The target is a protein containing the gp18 domain of the cyanophage Pam3 baseplate plug. Its site combines beta strands bearing hydrophobic and charged side chains with a neighbouring acidic loop.

Target sequence: MDYEIPLNFGNQKFNIKLGTTQYKLQLIYRAEQWYLDIFDNAENPLIAGLPMLVGDNLLVQHQHIIKGALYVLNTNEDESQTFSDLSTRIKLFWSDT

Starting antibody Fv: VH: QVQLQESGPGLVKPSETLSLTCTVSGFERFVDHLHWVRQAPGKGLEWLGVIINESKKYYNTPFTSRLTISVDTSKNQFSLKLSSVTAADTAVYYCARRNKRKGAHWGQGTLVTVSS VL: EIVLTQSPDFQSVTPKEKVTITCRASQSVSSTLHWYQQKPDQSPKLLIKHVSQSLSGIPSRFSGSGSGTDFTLTINSLEAEDAATYYCQQSEDYPRTFGQGTKLEIK

Modelled complex:
């Protein structure tokens, strides 16, 4: 089951429950790309600097930290990224399967 | 190259639902952008809509009340349903795939005629 | 919605001539403007992507240029096989839109 993670315009940090666990997600635009950082609920870093790339599960190499999947959708068919694309053309999905 | 193939009835009665299926081998969820485009005889291309995954779809404005695009990942198929058709919906219907690595691919098109 | 207006609607041209087709967008479409060729009874074929990016297997006589709202497809030294209808298409925003088409005939 794929669940859209609501995103806002611009750099952001927010709480979200993924599966049964609360996390903090941070999205930062730099060097012409969006990056995702994941913290536990106490703001300890868990995973940092995940490029928001379309394709494979962002968490494929991190299953021992977070079980599940994060997928990027980009309505730009060339998968380009601008600062204004987050929430509009770039979306994030959680998958429990 | 991945090939696309449209299928469905070539004749549909007015007021009924036009239903087409496109078979797309090697479908990649979130990566593939699967489009429907139509062309009335002697007219230009008209974009109908796109599906990127099961929950993310965009339709052209005139079709938002009549058009449904869906995907069946287990069958490598995506579908178009257009309800309440009239003669104005007579066209060649194309499915198309946009993918960063594989580029742009189109089906051969299938003519659908709306006639009693 | 971004409306694309092509010019001309129709052009009859002699082989070896240079041909230009224009596409004007109702609002800016940065680099997300593409050109398609459609020959009679065939599916559209992508010629130029992202304004000016050439594609493998497309003759070098086809080129694209422009920015913002004004774009041009150029065919240097037209060949008989280039008789077709040409469409611009934008992928800046949804809904995706096509221009109305430009039909080229060979004299």
């Amino acid at each position: 089951m794929d669940y859209e993670i609501p995103l806002n315009f611009g750099n952001q940090k927010f709480n979200i429950k993924l599966g049964t666990t609360q996390y903090k997600l941070q999205l930062i635009y730099r060097a012409e790309q969006w990056y995702l950082d994941i913290f536990d609920n106490a703001e300890n870093p868990l995973i940092a600097g995940l490029p928001m790339l379309v394709g494979d599960n962002l968490l494929v190499q991190h299953q021992h930290i977070i079980k599940g999947a994060l997928y990027v959708l980009n309505t730009n068919e060339d998968e380009s990224q601008t600062f204004s694309d987050l929430s509009t053309r770039i979306k994030l999905f959680w998958s429990d399967t | 190259q991945v090939q696309l193939q449209e299928s469905g009835p070539g004749l549909v009665k007015p007021s009924e639902t036009l239903s087409l299926t496109c078979t797309v081998s090697g479908f990649e969820r979130f990566v593939d952008h699967l489009h429907w485009v139509r062309q009335a005889p002697g007219k230009g291309l008209e974009w109908l809509g796109v599906i990127i995954n099961e929950s993310k779809k965009y339709y052209n404005t005139p079709f938002t009340s009549r058009l449904t695009i869906s995907v069946d990942t287990s069958k490598n198929q995506f579908s178009l349903k257009l309800s309440s058709v009239t003669a104005a919906d007579t066209a060649v219907y194309y499915c198309a795939r946009r993918n960063k690595r594989k580029g742009a691919h189109w089906g051969q098109g299938t003519l659908v005629t709306v006639s009693s | 919605e971004i409306v694309l207006t092509q010019s001309p609607d129709f052009q009859s041209v002699t082989p070896k001539e240079k041909v230009t087709i224009t596409c004007r967008a109702s609002q800016s479409v940065s680099s997300t403007l593409h050109w398609y060729q459609q020959k009679p009874d065939q599916s559209p074929k992508l010629l130029i992507k992202h304004v000016s990016q050439s594609l493998s297997g497309i003759p070098s006589r086809f080129s694209g240029s422009g920015s913002g709202t004004d774009f041009t497809l150029t065919i240097n030294s037209l060949e008989a096989e280039d008789a077709a209808t040409y469409y611009c298409q934008q992928s800046e925003d949804y809904p995706r839109t096509f221009g109305q088409g430009t039909k080229l005939e060979i004299k």

The strands present Asp2, Tyr71, Leu73 and Phe93, and the loop runs from Thr75 to Glu79. Antibody residues are marked heavy or light and numbered sequentially along each chain; unmarked residues are the target's. Every structure and every effect on binding here comes from computation rather than experiment. The parent sequence always means the best design so far.

## Heavy 29 and light 96

What follows from mutating heavy arginine 29 to tyrosine and light arginine 96 to histidine? The first forms a salt bridge with Asp2; the second pairs with Glu77 and hydrogen-bonds to the Thr75 backbone.

Predicted binding is greatly reduced, and no reliable pose emerges. Losing two positive charges opposite acidic residues is the likely cause.

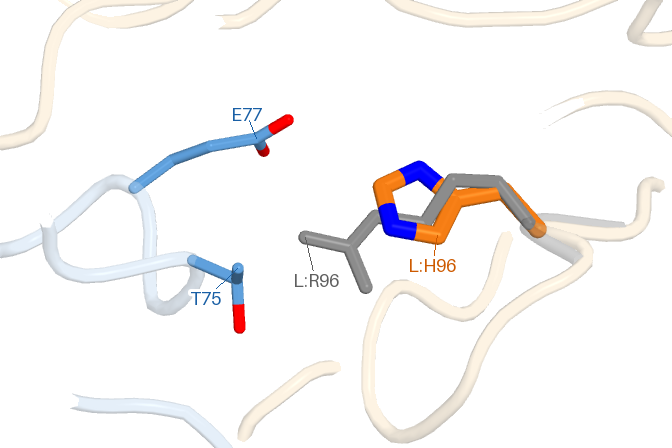
Light arginine 96 to histidine, overlaid on the parent pose near Thr75 and Glu77, with the old side chain gray, the new orange and target residues blue. Only one of the repeated predictions is pictured each time, with dashes for its possible hydrogen bonds; the description keeps to bonds found in a majority of the models.

## Light 94

Light Tyr94 rests against Thr75. Does removing its hydroxyl, by mutating light tyrosine 94 to phenylalanine, matter?

The mutant scores below the parent sequence. The ring still meets Thr75, but the antibody shifts, breaking the salt bridge between heavy Arg29 and Asp2. The local contacts do not explain the shift.

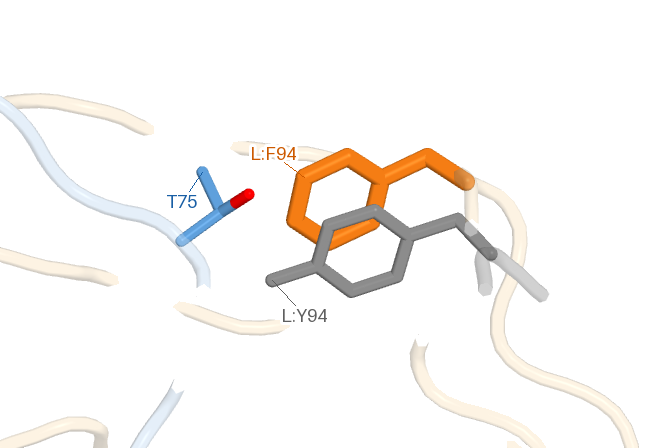
Light tyrosine 94 to phenylalanine, beside Thr75.

## Light 94 again

What if the ring against Thr75 gives way to a charge, with light tyrosine 94 to arginine?

This is predicted to be strongly deleterious, and the antibody cannot be placed with confidence. A flexible, charged chain may be a poor substitute for a flat ring.

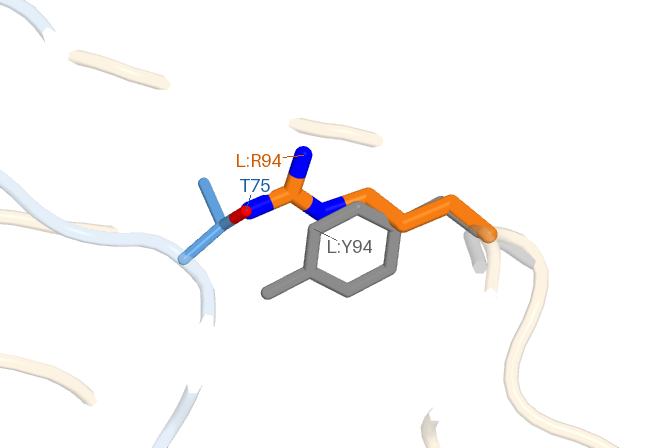
Light tyrosine 94 to arginine, overlaid on the parent pose beside Thr75.

## Heavy 100 and light 94

Heavy Lys100 lies against Asp78 and Glu79. How does heavy lysine 100 to tyrosine fare when joined by light tyrosine 94 to phenylalanine, at the Thr75 contact?

The modelled interface improves, and both mutations enter the parent sequence. Heavy Tyr100 touches Glu79 and Val54, hydrogen-bonding to the latter's backbone, and heavy Val31 also reaches Val54. Light Phe94 stays on Thr75. Since it was unfavorable alone, the new hold on Val54 probably supplies the gain here.

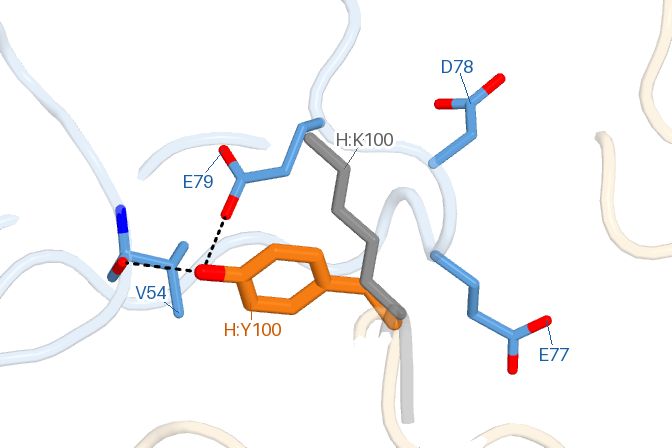
Heavy lysine 100 to tyrosine, with Val54, Glu77, Asp78 and Glu79.

## Heavy 29 and 100

Heavy Arg29 pairs with Asp2, while heavy Tyr100 spans Val54 and Glu79. What do heavy arginine 29 to tryptophan and heavy tyrosine 100 to glutamate do?

The mutant is predicted to bind far worse, with no dependable pose. Plausibly the lost salt bridge compounds repulsion between the new glutamate and the acidic loop.

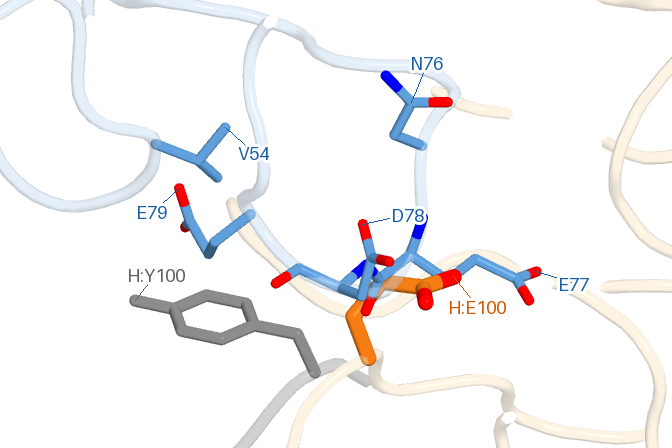
Heavy tyrosine 100 to glutamate, overlaid on the parent pose near Val54 and Asn76 through Glu79.

## Heavy 29 and 35

Suppose we mutate heavy arginine 29 to histidine, at the Asp2 salt bridge, and heavy histidine 35 to arginine, where the ring grazes Glu77. What does this exchange bring?

The modelled interface deteriorates sharply. Heavy Arg35 does pair with Glu77, but heavy His29 finds no stable partner, and the pose moves, taking heavy Phe30 off Asp2, Tyr71 and Leu73. Extra loop contacts apparently cannot repay losses on the strands.

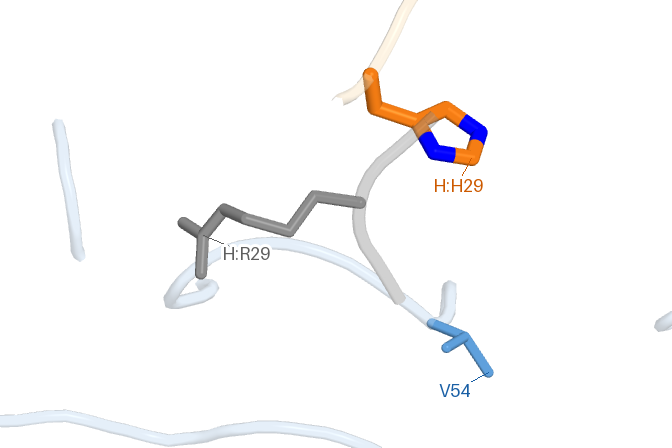
Heavy arginine 29 to histidine near Val54, with the parent overlaid on the new pose.

## Heavy 31 and 100

Heavy Val31 and heavy Tyr100 both touch Val54. How about heavy valine 31 to tryptophan with heavy tyrosine 100 to threonine?

The pair scores far below the parent sequence. Heavy Trp31 hydrogen-bonds to Glu79 and heavy Thr100 lies along the acidic loop, but neither holds Val54. Contacts lost at Asp2 and Leu73 probably add to the cost.

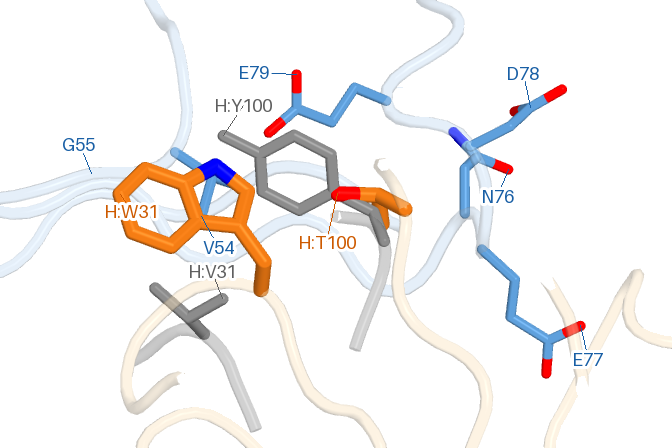
Heavy tyrosine 100 to threonine and heavy valine 31 to tryptophan, with Val54, Gly55 and Asn76 through Glu79.

## Light 31 and 96

Light Ser31 brushes Asp78, and light Arg96 hydrogen-bonds to the Thr75 backbone. What would you expect of light serine 31 to threonine plus light arginine 96 to glutamate?

Predicted binding is much reduced, and the pose is uncertain. The charge reversal near Glu77 is the likelier culprit, though it is not tested alone.

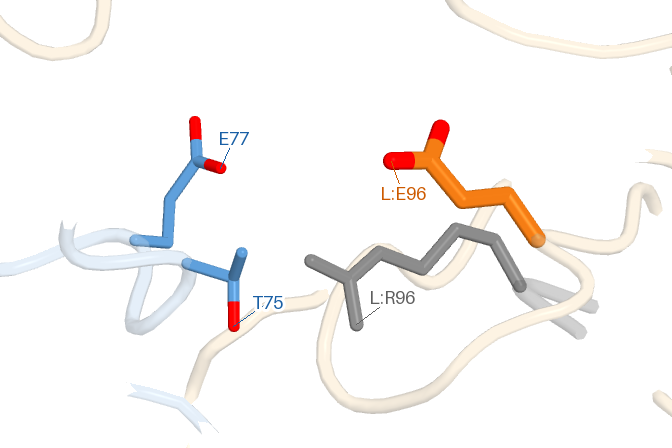
Light arginine 96 to glutamate, with Thr75 and Glu77.

## Heavy 52 and light 32

Heavy Ile52 sits against Leu73 and Thr75, while light Thr32 just reaches Asp78. Where do heavy isoleucine 52 to leucine and light threonine 32 to valine lead?

This mutant is predicted to bind worse. Heavy Leu52 keeps both partners and light Val32 meets Asn76 and Asp78, but heavy Tyr58 leaves Thr75. A nonpolar valine may suit this polar loop poorly.

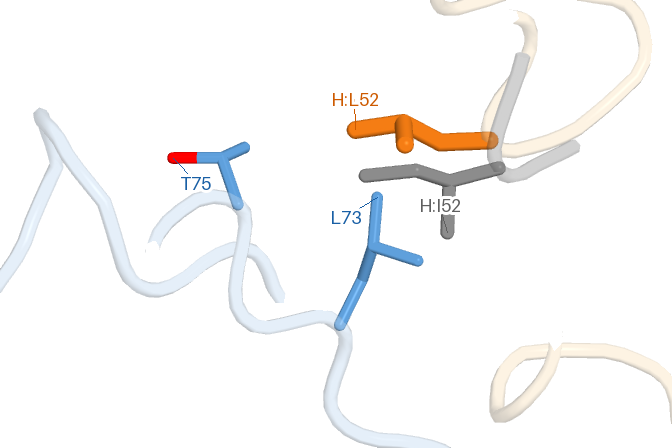
Heavy isoleucine 52 to leucine, with Leu73 and Thr75.

## Heavy 55 and 104

Heavy Ser55 only skims Phe93, and heavy Ala104 has no lasting target contact. Do heavy serine 55 to threonine and heavy alanine 104 to asparagine make a difference?

Together they are predicted to be beneficial, and both are carried forward. Neither residue gains a contact, so the interface offers no clear explanation, and neither can take sole credit.

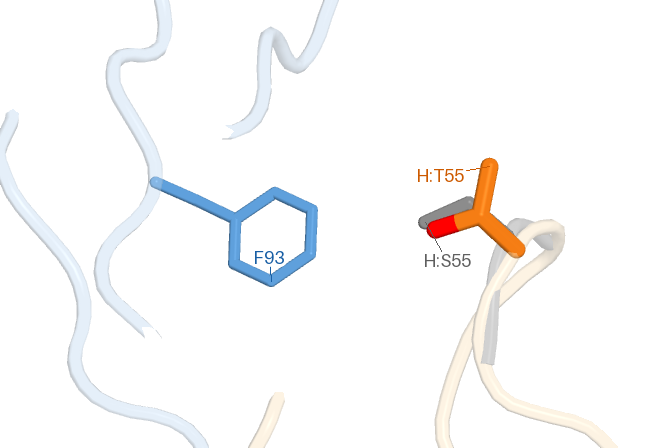
Heavy serine 55 to threonine, beside Phe93.

## Heavy 30 and 58

Heavy Phe30 nestles among Asp2, Tyr71, Leu73 and Phe93, and heavy Tyr58 leans on Thr75. What comes of heavy phenylalanine 30 to arginine with heavy tyrosine 58 to aspartate?

The modelled interface deteriorates greatly. Heavy Arg30 pairs with Asp2 and touches Tyr71 but gives up Leu73 and Phe93, while heavy Asp58 holds nothing steadily. One salt bridge seems poor compensation for two aromatic rings.

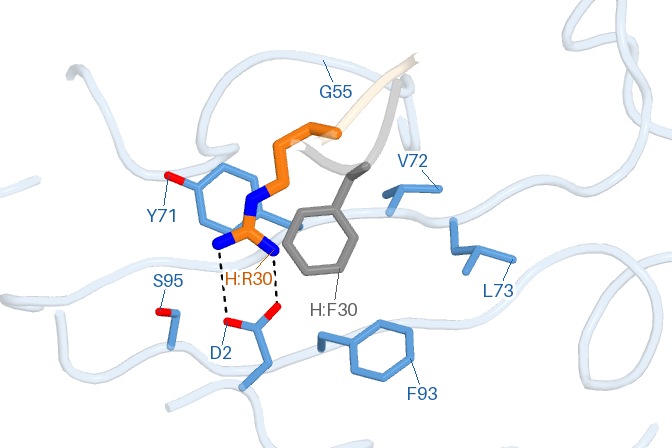
Heavy phenylalanine 30 to arginine, among residues including Asp2, Tyr71, Leu73 and Phe93.

## Heavy 58 and light 96

Both heavy Tyr58 and light Arg96 contact Thr75, and the arginine also pairs with Glu77. What happens with heavy tyrosine 58 to valine and light arginine 96 to threonine?

The mutant scores far below the parent sequence and yields no trustworthy pose. The shorter side chains may fail to reach the loop, and the charge facing Glu77 is gone.

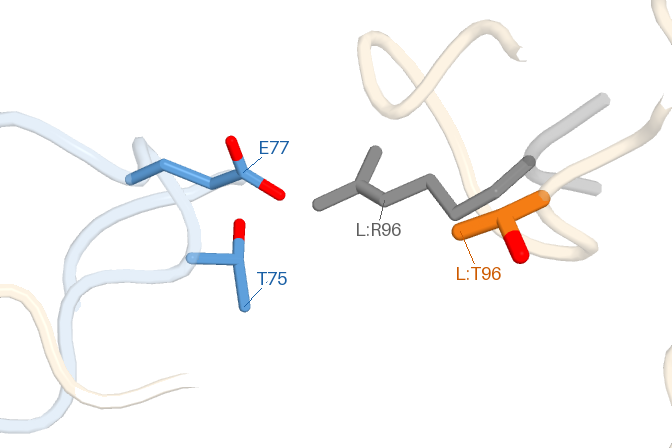
Light arginine 96 to threonine, with Thr75 and Glu77.

## Heavy 100

Heavy Tyr100 touches Val54 and Glu79 and hydrogen-bonds to the Val54 backbone. What does the reversal, heavy tyrosine 100 to lysine, do?

Predicted binding is improved, and this becomes the parent sequence. Heavy Lys100 lies against Asp78 and Glu79 again, while heavy Arg101 takes over the Val54 hydrogen bond and pairs with Glu79. Light Asp93 also gains a salt bridge with Arg89. Tyrosine was favored before heavy 55 and 104 changed, so the preference appears to depend on the surrounding sequence.

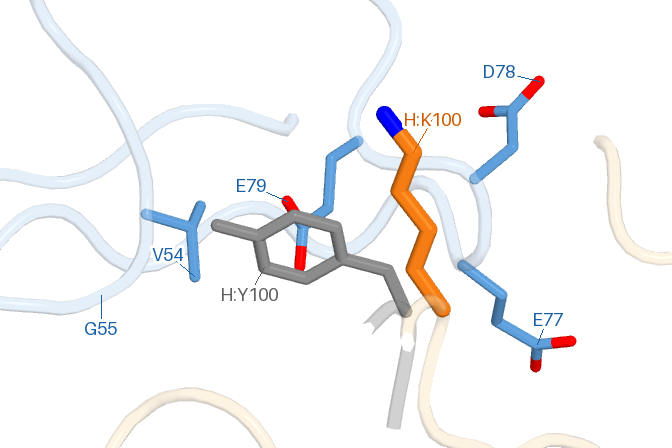
Heavy tyrosine 100 to lysine, with Val54, Gly55 and Glu77 through Glu79.

## Heavy 30

How does heavy phenylalanine 30 to asparagine fare, replacing the ring among Asp2, Tyr71, Leu73 and Phe93 with an amide?

It is predicted to be severely deleterious. The pose shifts, heavy Asn30 merely brushes Val54, Gly55 and Asp56, and heavy Arg29 loses Asp2. This single mutation suggests that the ring anchors the antibody on the hydrophobic patch.

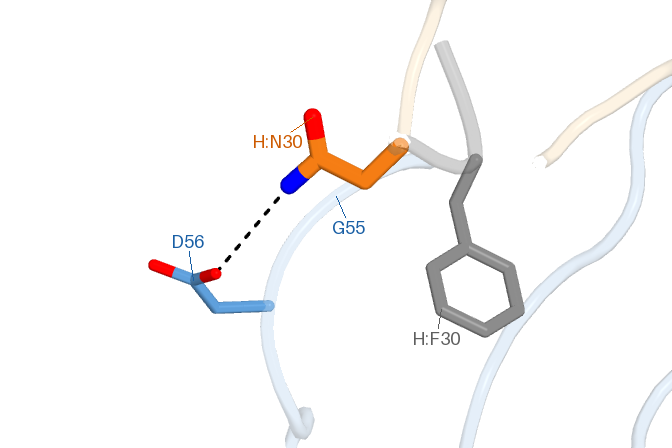
Heavy phenylalanine 30 to asparagine near Gly55 and Asp56, with the parent overlaid on the new pose.

## Heavy 52

Heavy Ile52 contacts Leu73 and Thr75. What does more bulk, from heavy isoleucine 52 to tryptophan, bring?

The mutant is predicted to bind much worse. Heavy Trp52 keeps both partners, but heavy His33 loses Asn74, Thr75 and Glu77. The large ring probably crowds its neighbour off the loop.

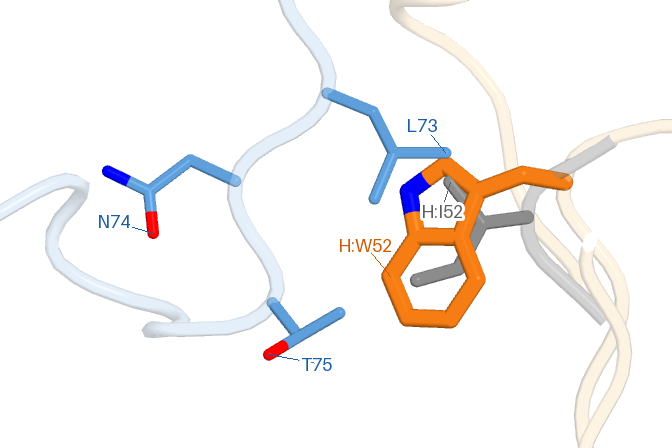
Heavy isoleucine 52 to tryptophan, with Leu73, Asn74 and Thr75.

## Heavy 33 and light 50

Heavy His33 hydrogen-bonds to the Asn74 backbone and touches Thr75 and Glu77; light His50 hydrogen-bonds to Asp78. What of heavy histidine 33 to lysine with light histidine 50 to tyrosine?

Predicted binding is steeply reduced, leaving no convincing pose. Hydrogen-bond geometry may matter more here than added positive charge, although either mutation could be responsible.

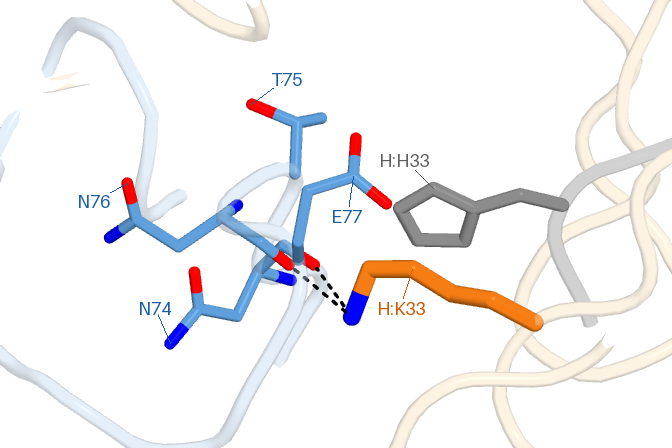
Heavy histidine 33 to lysine, with Asn74 through Glu77.

## Heavy 52 and 53

Heavy Ile52 meets Leu73 and Thr75, and heavy Asn53 meets Leu73 and Phe93. How do heavy isoleucine 52 to leucine and heavy asparagine 53 to isoleucine compare?

The pair is predicted to be about neutral, so the parent sequence stays. Both residues keep their partners, suggesting that this patch tolerates substitutes of similar size.

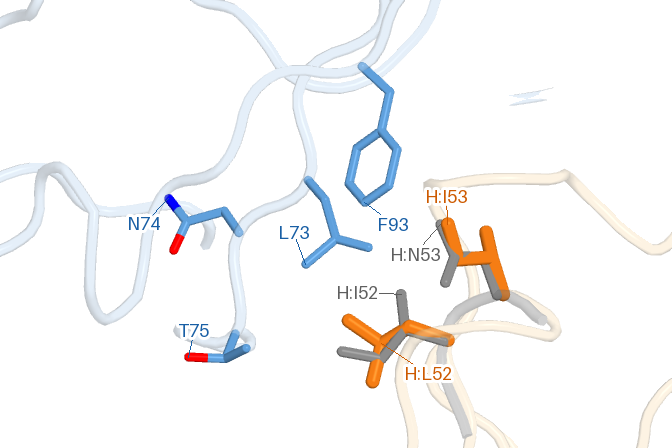
Heavy isoleucine 52 to leucine and heavy asparagine 53 to isoleucine, with Leu73, Asn74, Thr75 and Phe93.

## Heavy 54

Heavy Glu54 sits close to Asp2, another negative charge. What results from heavy glutamate 54 to isoleucine?

The modelled interface deteriorates badly. Heavy Ile54 makes no stable contact, heavy Arg29 loses Asp2, and heavy Phe30 slides from Asp2 and Leu73 toward Gly55 and Asp56. The glutamate may help position these residues, though its target contacts do not show how.

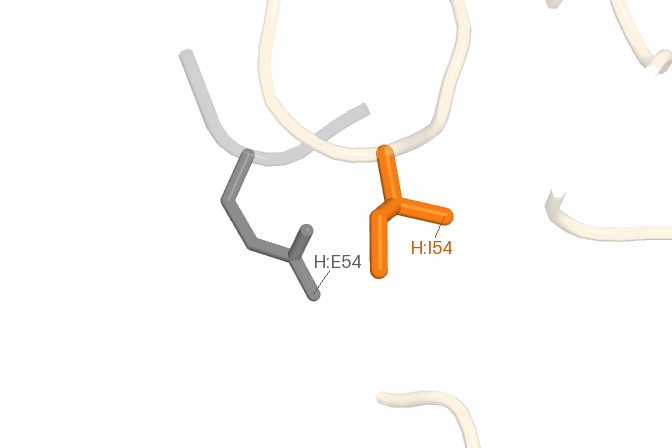
Heavy glutamate 54 to isoleucine, with the parent overlaid on the new pose and no target residue near enough to draw.

## What the target wants

The best design carries heavy serine 55 to threonine, heavy alanine 104 to asparagine and light tyrosine 94 to phenylalanine. It has a confidently modelled interface and is predicted to bind far better than the start.

Final sequence: VH: QVQLQESGPGLVKPSETLSLTCTVSGFERFVDHLHWVRQAPGKGLEWLGVIINETKKYYNTPFTSRLTISVDTSKNQFSLKLSSVTAADTAVYYCARRNKRKGNHWGQGTLVTVSS VL: EIVLTQSPDFQSVTPKEKVTITCRASQSVSSTLHWYQQKPDQSPKLLIKHVSQSLSGIPSRFSGSGSGTDFTLTINSLEAEDAATYYCQQSEDFPRTFGQGTKLEIK

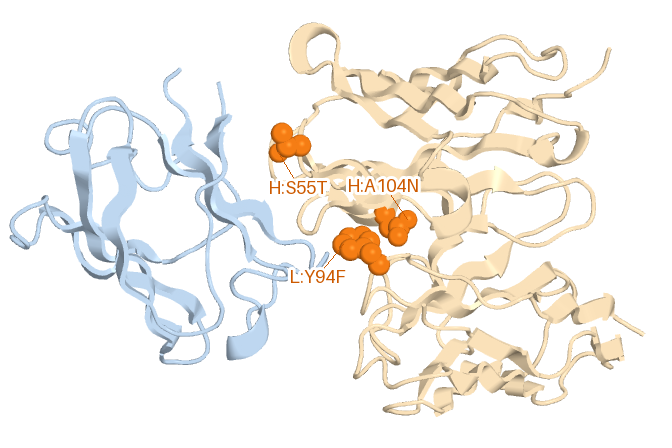
The final complex, with the target pale blue, the antibody pale orange and side chains that differ from the start as orange spheres.

On the strands, the predictions favor an aromatic ring at heavy 30 against Tyr71, Leu73 and Phe93, a medium-sized aliphatic residue at heavy 52, and heavy Arg29 facing Asp2. They also favor keeping heavy Glu54, despite the like charge nearby.

Along the acidic loop, they favor well-placed positive charges and hydrogen-bond donors: light Arg96 and heavy Arg98 at Glu77, heavy Lys100 and heavy Arg101 around Glu79, heavy His33 at Asn74 and light His50 at Asp78. Rings at heavy 58 and light 94 cover Thr75. Several of these preferences rest only on paired mutations or modelled contacts, and the choice at heavy 100 depends on context.

The predictions argue against acids facing the loop, polar replacements for heavy Phe30, a bulky ring at heavy 52 and arginine at light 94. They favor a binder that holds strands and loop together over one that gains on the loop while losing the strands.